Designing a minibinder against a Leptospira nuclear transport factor 2 family protein

The target is a nuclear transport factor 2 family protein from Leptospira.

Target sequence: MVTDQMNIEGKKKSLEKEFLSIMKNIDERNISEVESKFHNEYADSVYIKGSESVFSSNNSNYIQSLRDGKIGGVRRDVQIHSVDFLDRFGFVLAALESNVMKFQSMYTFYLDQADWKLIKAVVVAEKK

Starting binder: MTPKEVLSKFDKQKLVEALEEFIKEGKSVGDFLIFLLSLSTKDIPVNFDTAAYIYNELEKEIKK

A model of the two together, with the target as the first chain:
């Protein structure tokens, strides 16, 4: 059905736009903009390639780290590999790259009353 | 604070010695990045890119 495919394409473009916006706001440390788009249940897992541990944060930990300068504040090039949906959830598989770091990531968004909120992230970080 | 400014707040010789010890113990780049991230404070924040920058500068010192 062309109509179903067109709705999916419009939904995909909406999520891609929101994803790119959130990543840019993190890179620029626009704290209020980032916080407004994080779901209360946000949680992540970050693995630094080659290490033996996984880091985790929740909504408040992430936002505080951003305020403290422990994350964010670095321009990154973004390449979206795929976008997929499971009902109200949207998944963005993407690579992000700065001058010295690269990240392979999957981001999960939840559609909360027409507003995409970031709710989960899984990230592999690696020094270039 | 730029990565260069952050590095200037640490004793570079001591960081070089730490990296040499990590290499001697067979620890990875990732292990040392975790060590550098652990040095982060409110006044001297160390993010991933800053840790990577510092690693690269220390590596240059070891190769001299």
């Amino acid at each position: 059905m062309v109509t179903d495919q067109m709705n999916i394409e419009g939904k995909k473009k909406s999520l891609e736009k929101e994803f790119l916006s959130i990543m840019k706001n993190i890179d620029e440390r626009n704290i209020s903009e980032v916080e407004s788009k994080f779901h209360n249940e946000y949680a992540d897992s970050v693995y630094i390639k080659g290490s033996e541990s996984v880091f985790s944060s929740n909504n408040s930990n992430y936002i505080q780290s951003l305020r403290d300068g422990k994350i964010g504040g670095v321009r990154r090039d973004v390449q979206i590999h795929s976008v997929d949906f499971l009902d109200r959830f949207g998944f963005v598989l993407a690579a992000l790259e700065s001058n010295v770091m690269k990240f392979q990531s999957m981001y999960t968004f939840y559609l909360d009353q027409a507003d995409w909120k970031l709710i989960k992230a899984v990230v592999v970080a690696e020094k270039k | 604070m730029t990565p260069k400014e952050v590095l200037s707040k640490f004793d570079k010789q001591k960081l070089v010695e730490a990296l040499e010890e990590f290499i001697k113990e067979g620890k990875s780049v990732g292990d040392f990045l975790i060590f550098l991230l652990s040095l982060s404070t409110k006044d001297i924040p160390v993010n991933f890119d800053t840790a990577a920058y510092i690693y690269n500068e220390l590596e240059k010192e070891i190769k001299k």

All structures and effects on binding described here come from computer prediction, not laboratory measurement.

1. The starting binder is our first template, the best design so far. Its loop residue V46 only grazes target K70. Does V46E weaken or strengthen the predicted grip? It weakens it, so the template stays. The glutamate merely brushes target G69 and K70, while binder F48 loses contact with target A125. The charge finds no firm partner, and the replacement may unsettle the loop leading into helix 4.

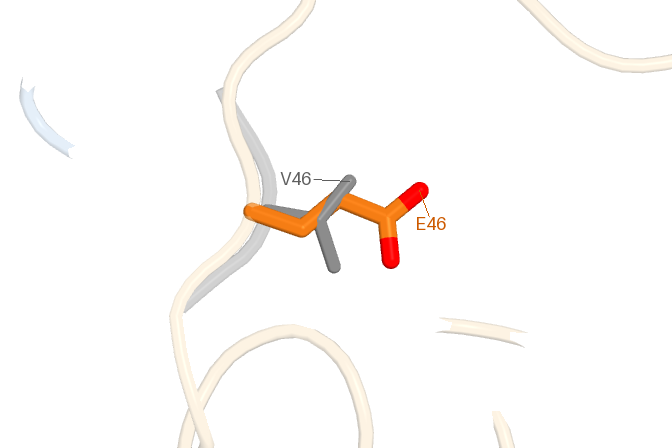
Close-up of V46E, with the old side chain gray and the new one orange; target residues, blue in these close-ups, are too distant to be drawn here. Only one of the repeated predictions is pictured each time, with dashes for its possible hydrogen bonds; the description keeps to bonds found in a majority of the models.

2. Binder K42, in a loop, lightly touches target D68, and A52, in helix 4, rests against target V100, M101 and K127. Is K42R/A52M predicted to bind more tightly, more loosely or the same? Much more loosely, with no reliable placement on the target. Methionine may overcrowd the space that alanine fills, though the two replacements cannot be judged separately.

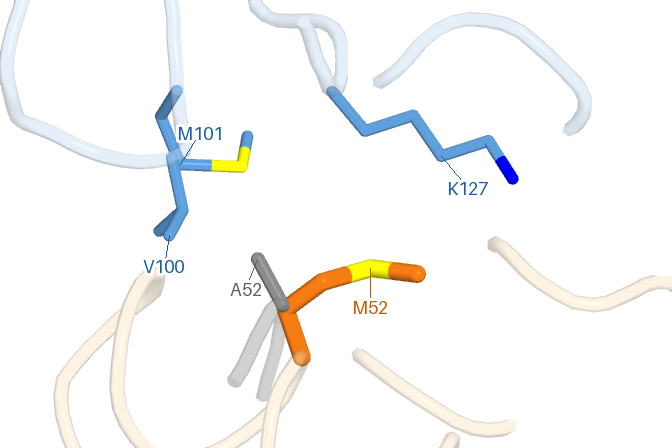
A52M beside target V100, M101 and K127.

3. Binder F48, in helix 4, lies against a hydrophobic patch of target V46, I48, M101, F103 and A125, while A52 meets target V100, M101 and K127. Would F48I/A52G be worth keeping? Not especially; predicted binding barely changes, and the template stays. Isoleucine retains target I48, M101 and F103, glycine only skims alanine's partners, and binder S28 settles against target G50. The replacements could both be neutral, or they could cancel.

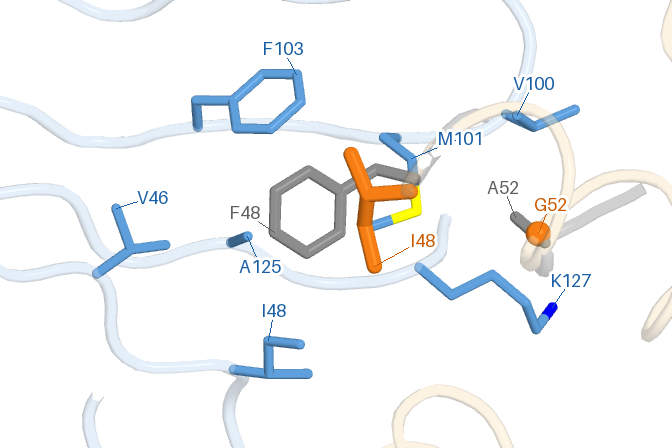
F48I/A52G with target V46, I48, V100, M101, F103, A125 and K127.

4. Binder D49, in helix 4, hydrogen-bonds to target S98 and nestles against V74, V100 and M101. What does D49T do to the predicted strength of the complex? It weakens it greatly, leaving no dependable binding arrangement. Threonine has a hydroxyl, but it is uncharged and branches near the backbone, so it probably cannot reproduce aspartate's fit beside S98.

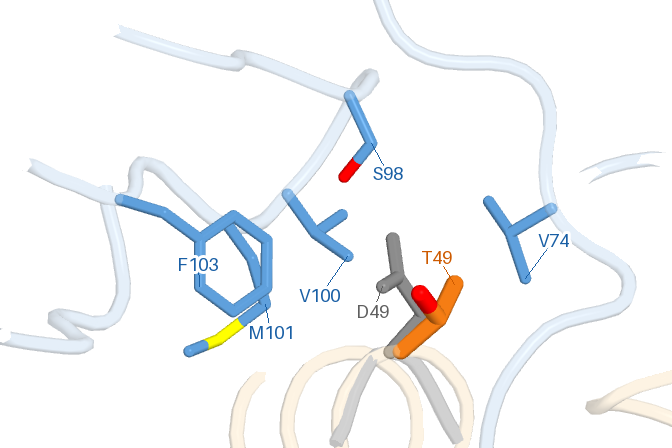
D49T, laid onto the template's pose, with target V74, S98, V100, M101 and F103.

5. Besides its bond to target S98, binder D49 has the nonpolar target neighbors V74, V100 and M101. Does D49M reduce the predicted hold? Yes, sharply, and the binder's position becomes uncertain. Methionine might seem to suit those neighbors, but it is longer and a poor hydrogen-bond partner. The site appears to need aspartate's particular shape and polarity.

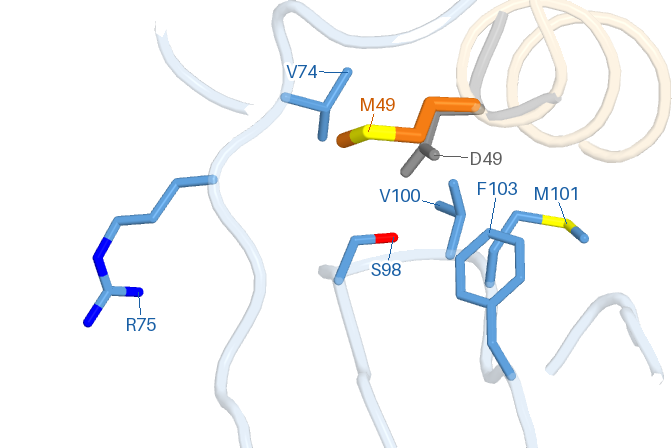
D49M, superimposed on the template's pose, with target V74, R75, S98, V100, M101 and F103.

6. Back in the loop, binder V46 makes only glancing contact with target K70. Does V46W strengthen or weaken the predicted grip? It weakens it severely, and no convincing complex emerges. So faint a contact does not explain the loss. Since glutamate also does worse here, valine may help shape the binder's own loop.

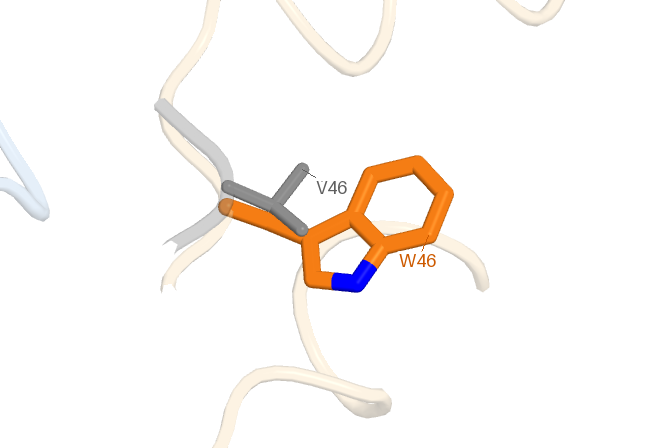
Close-up of V46W, with no target residue near enough to be drawn.

7. Binder L33, in helix 3, just reaches target I48 and K127. What is the verdict on L33F: tighter, looser or the same? Far looser, by prediction, with no trustworthy docking. Both side chains are hydrophobic, so shape is the likelier problem: a rigid ring may not fit where leucine does.

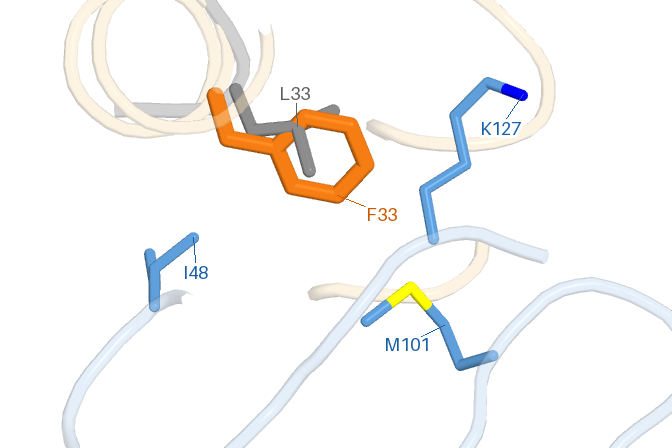
L33F near target I48, M101 and K127.

8. Binder L33 skirts target I48 and K127, and binder N47, in the loop, hydrogen-bonds to the backbone of target G72. Would L33W/N47R be worth adopting? No, predicted binding falls steeply and the mutant has no settled position. Tryptophan may repeat the trouble with phenylalanine, and arginine may be too long to keep the backbone bond. This pair cannot tell us which matters more.

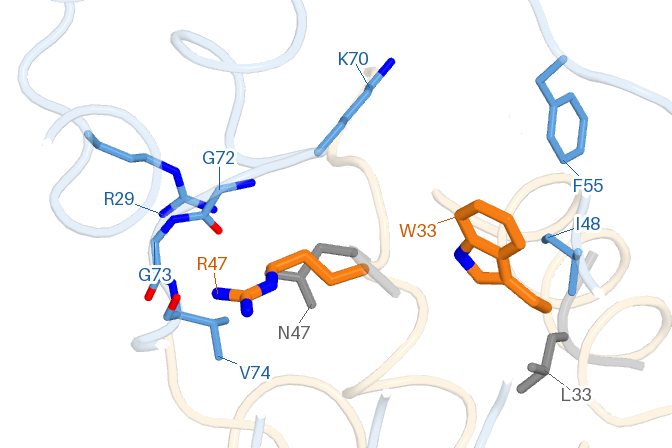
L33W/N47R, laid onto the template's pose, with target R29, I48, F55, K70, G72, G73 and V74.

9. In helix 4, binder D49 hydrogen-bonds to target S98 and binder N56 to target K127. What does D49T/N56G do to the modelled complex? It weakens it drastically, leaving no credible arrangement. Glycine has no side chain to offer K127, but D49T alone already causes a loss of this kind, so we learn little about position 56.

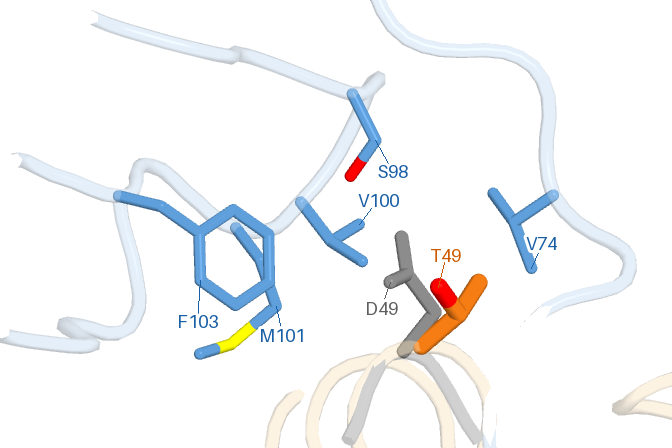
D49T from the double mutant, placed on the template's pose, with target V74, S98, V100, M101 and F103.

10. Binder G30, in helix 3, passes close to target I48, K49 and S51, and binder Y53, in helix 4, brushes target V100. Does G30E/Y53F loosen the predicted hold? Yes, considerably, and the binder cannot be placed with confidence. Glycine may permit a close approach that glutamate blocks, although the loss of tyrosine's hydroxyl could also contribute.

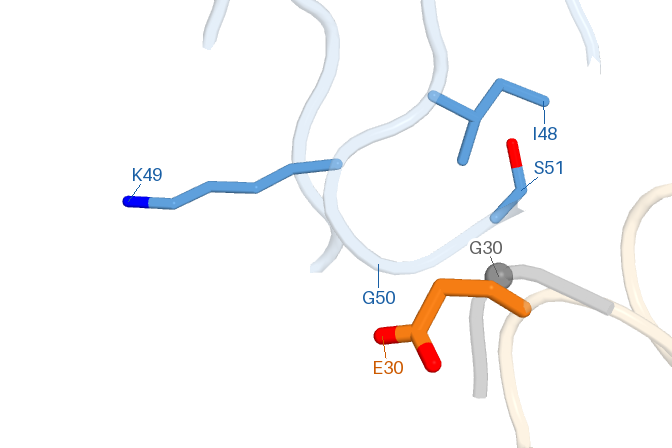
G30E next to target I48, K49, G50 and S51.

11. Binder D31, in helix 3, sits lightly against the target loop of G50, S51 and E52. Does D31N weaken or strengthen the predicted grip? Neither; it is essentially unchanged, and the template stays. Asparagine makes the same faint contacts, which suggests that the charge here matters little, even near the acidic E52.

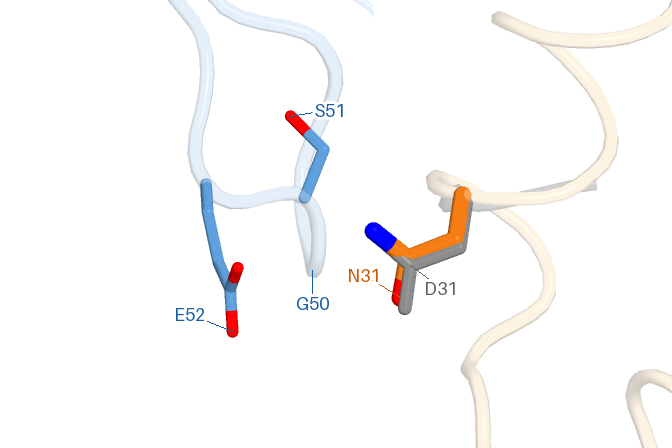
D31N alongside target G50, S51 and E52.

12. The methyl group of binder A52 is tucked against target V100, M101 and K127. Should we expect tighter, looser or equal binding from A52L? The prediction is much looser, with no reliable bound position. This single replacement supports the suspicion raised by methionine: helix 4 probably lies too close to the target here for a large side chain.

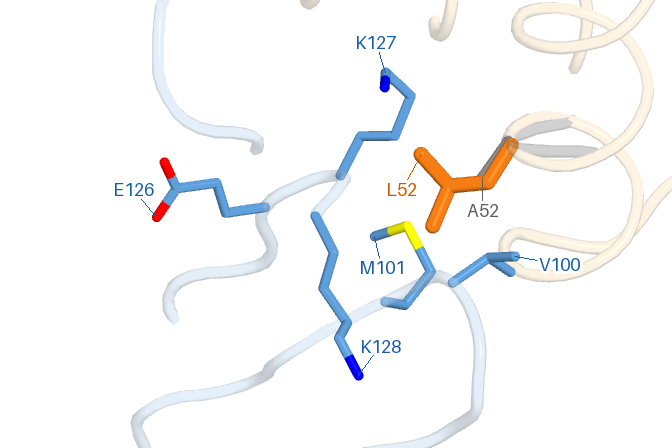
A52L, laid onto the template's pose, with target V100, M101, E126, K127 and K128.

13. Binder Y55, in helix 4, leans on target K127. Would Y55D be worth keeping? No, predicted binding declines heavily and the docking becomes doubtful. An acid facing a lysine sounds attractive, but tyrosine's ring probably supplies a broad surface for the lysine's long chain, which a short aspartate cannot replace.

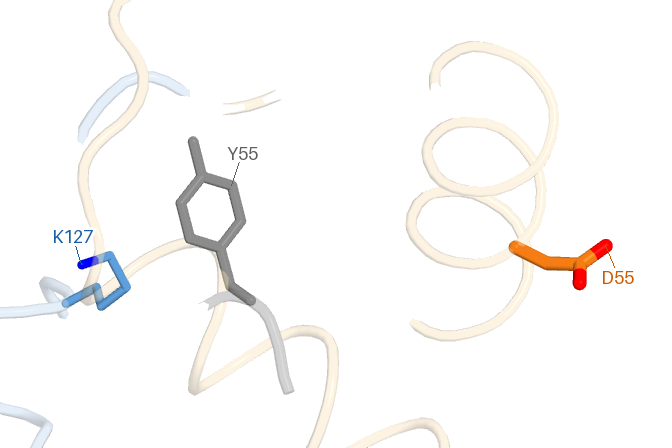
Y55D, superimposed on the template's pose, with target K127.

14. Binder F48 covers target V46, I48, M101, F103 and A125. What does F48I alone do to the predicted strength of the complex? It strengthens it, and this mutant becomes the template. Isoleucine keeps target I48, M101 and F103 but gives up V46 and A125, while binder S28 comes to rest on target G50. The smaller hydrophobic side chain may let the binder seat better. Since F48I/A52G showed no gain, glycine at 52 apparently cancels the benefit.

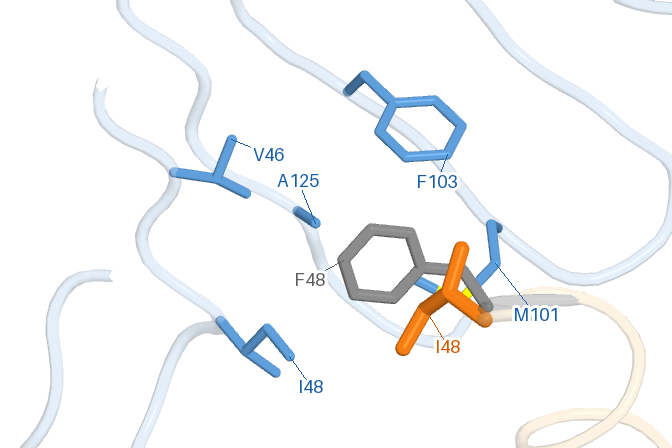
F48I with target V46, I48, M101, F103 and A125.

15. In the new template, binder A52 still sits against target V100, M101 and K127, and binder N56 hydrogen-bonds to that lysine. Does A52Q/N56I reduce the predicted hold? Yes, greatly, and no dependable complex forms in the model. Glutamine may crowd position 52 as leucine seems to, and isoleucine cannot make asparagine's bond. Either could be responsible.

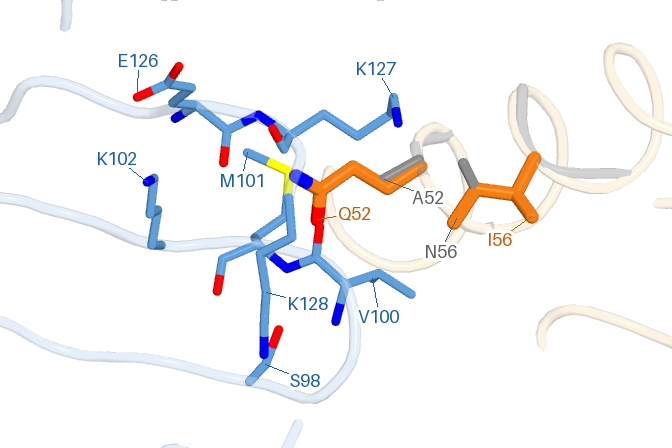
A52Q/N56I, laid onto the template's pose, with target S98, V100, M101, K102, E126, K127 and K128.

16. Binder S40, in a loop, grazes target K70, while binder N56 bonds to target K127. Does S40E/N56V strengthen or weaken the predicted grip? It weakens it markedly, leaving the binder's placement unresolved. Valine removes a hydrogen-bonding group, a plausible cause. Yet N56 has only been replaced alongside other residues, so its importance remains an inference.

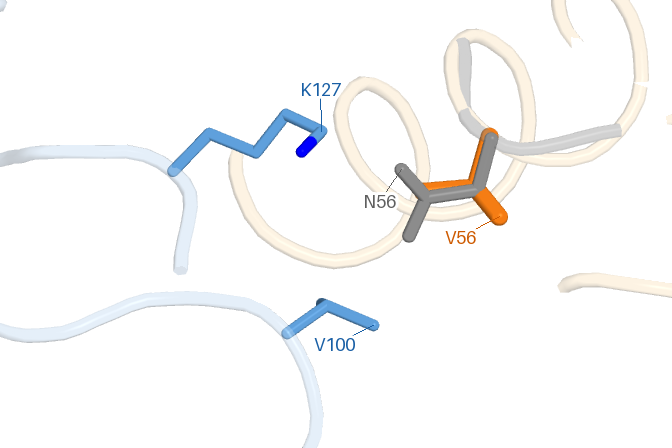
N56V near target V100 and K127.

17. Binder N47 lies against target K70 and bonds to the backbone of G72, while binder D49 bonds to target S98 amid V74, V100 and M101. Is N47H/D49H predicted to be tighter, looser or the same? Far looser. H47 keeps K70 but loses the G72 bond, whereas H49 keeps aspartate's contacts and adds target F103. Binder I48 loses F103, and binder P45 loses target G69. The rings may displace their neighbors, and retaining the S98 bond is not enough to compensate.

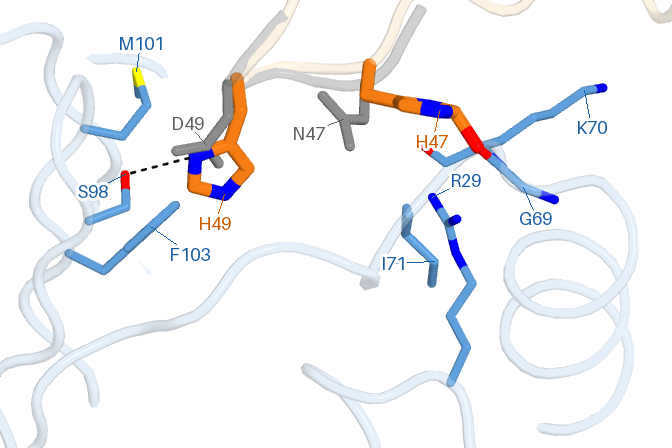
N47H/D49H with target R29, G69, K70, I71, S98, M101 and F103.

18. Binder K60, farther along helix 4, has no lasting contact with the target. Would K60E be worth adopting? Not particularly; predicted binding hardly moves, and the template stays. Glutamate also finds no steady partner, so the position is probably too remote for its charge to count.

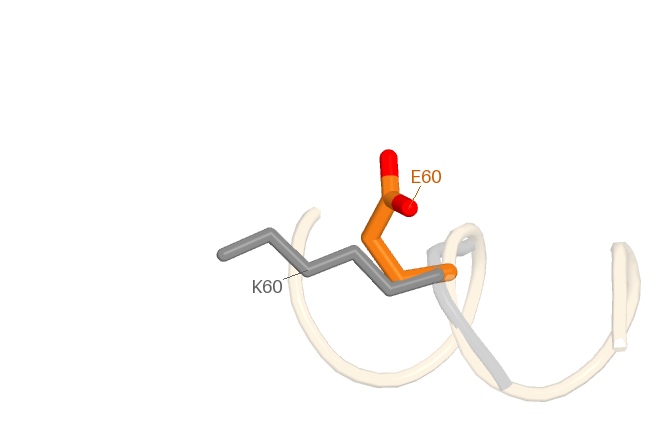
Close-up of K60E, with no target residue within drawing range.

19. Binder I34, in helix 3, rests on target F55, and binder K42 lightly touches target D68. What does I34V/K42D do to the predicted strength of the complex? It strengthens it, and both replacements enter the template. Valine keeps F55 and also meets target I48. Aspartate forms a salt bridge with target K70, despite lying near the like-charged D68. Snugger packing, the new charge pair or both could explain the gain.

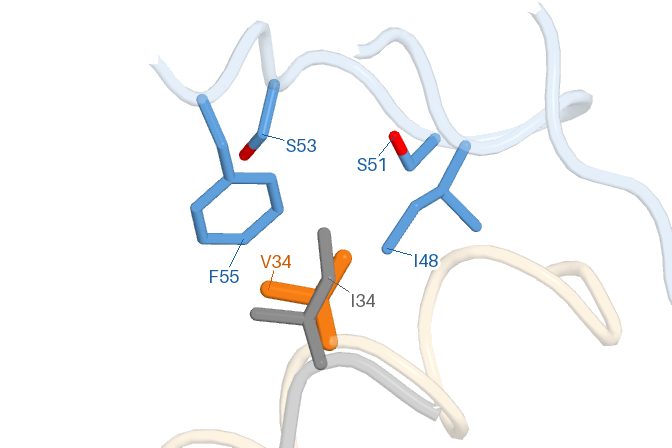
I34V with target I48, S51, S53 and F55.

The best design overall carries I34V/K42D/F48I and is predicted to bind far better than the starting binder, with a confidently modelled interface.

Final binder: MTPKEVLSKFDKQKLVEALEEFIKEGKSVGDFLVFLLSLSTDDIPVNIDTAAYIYNELEKEIKK

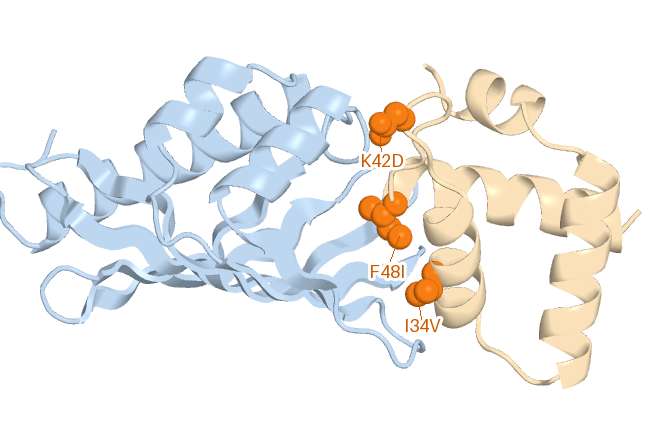
The whole final complex, with the target pale blue, the binder pale orange and the side chains that differ from the start shown as orange spheres.

The predictions favor modestly sized hydrophobic side chains against the target's strands. Isoleucine at binder position 48 suits target I48, M101 and F103, while binder L33 meets target I48 and binder V34 meets both I48 and F55. Alanine is the best residue tried at position 52, facing target V100, M101 and K127: larger residues probably crowd the site, and glycine seems to give up useful contact.

Around this core, the favored design has short polar side chains: binder D49 for target S98, N47 for the backbone of target G72, and S28 for the backbone of target G50. Target K127 is met by binder V29, the ring of Y55 and a hydrogen bond from N56. Binder P45 rests on target G69 and K70, and D42 pairs with that lysine, though its benefit is never separated from that of V34.

The predictions argue against aromatic rings at binder position 33, bulk at 52, aspartate at 55, and the replacements tried for V46 and D49. Changing G30, N47 or N56 also looks risky, on evidence from double mutants only. Altering the charge at 31 or 60 makes little predicted difference.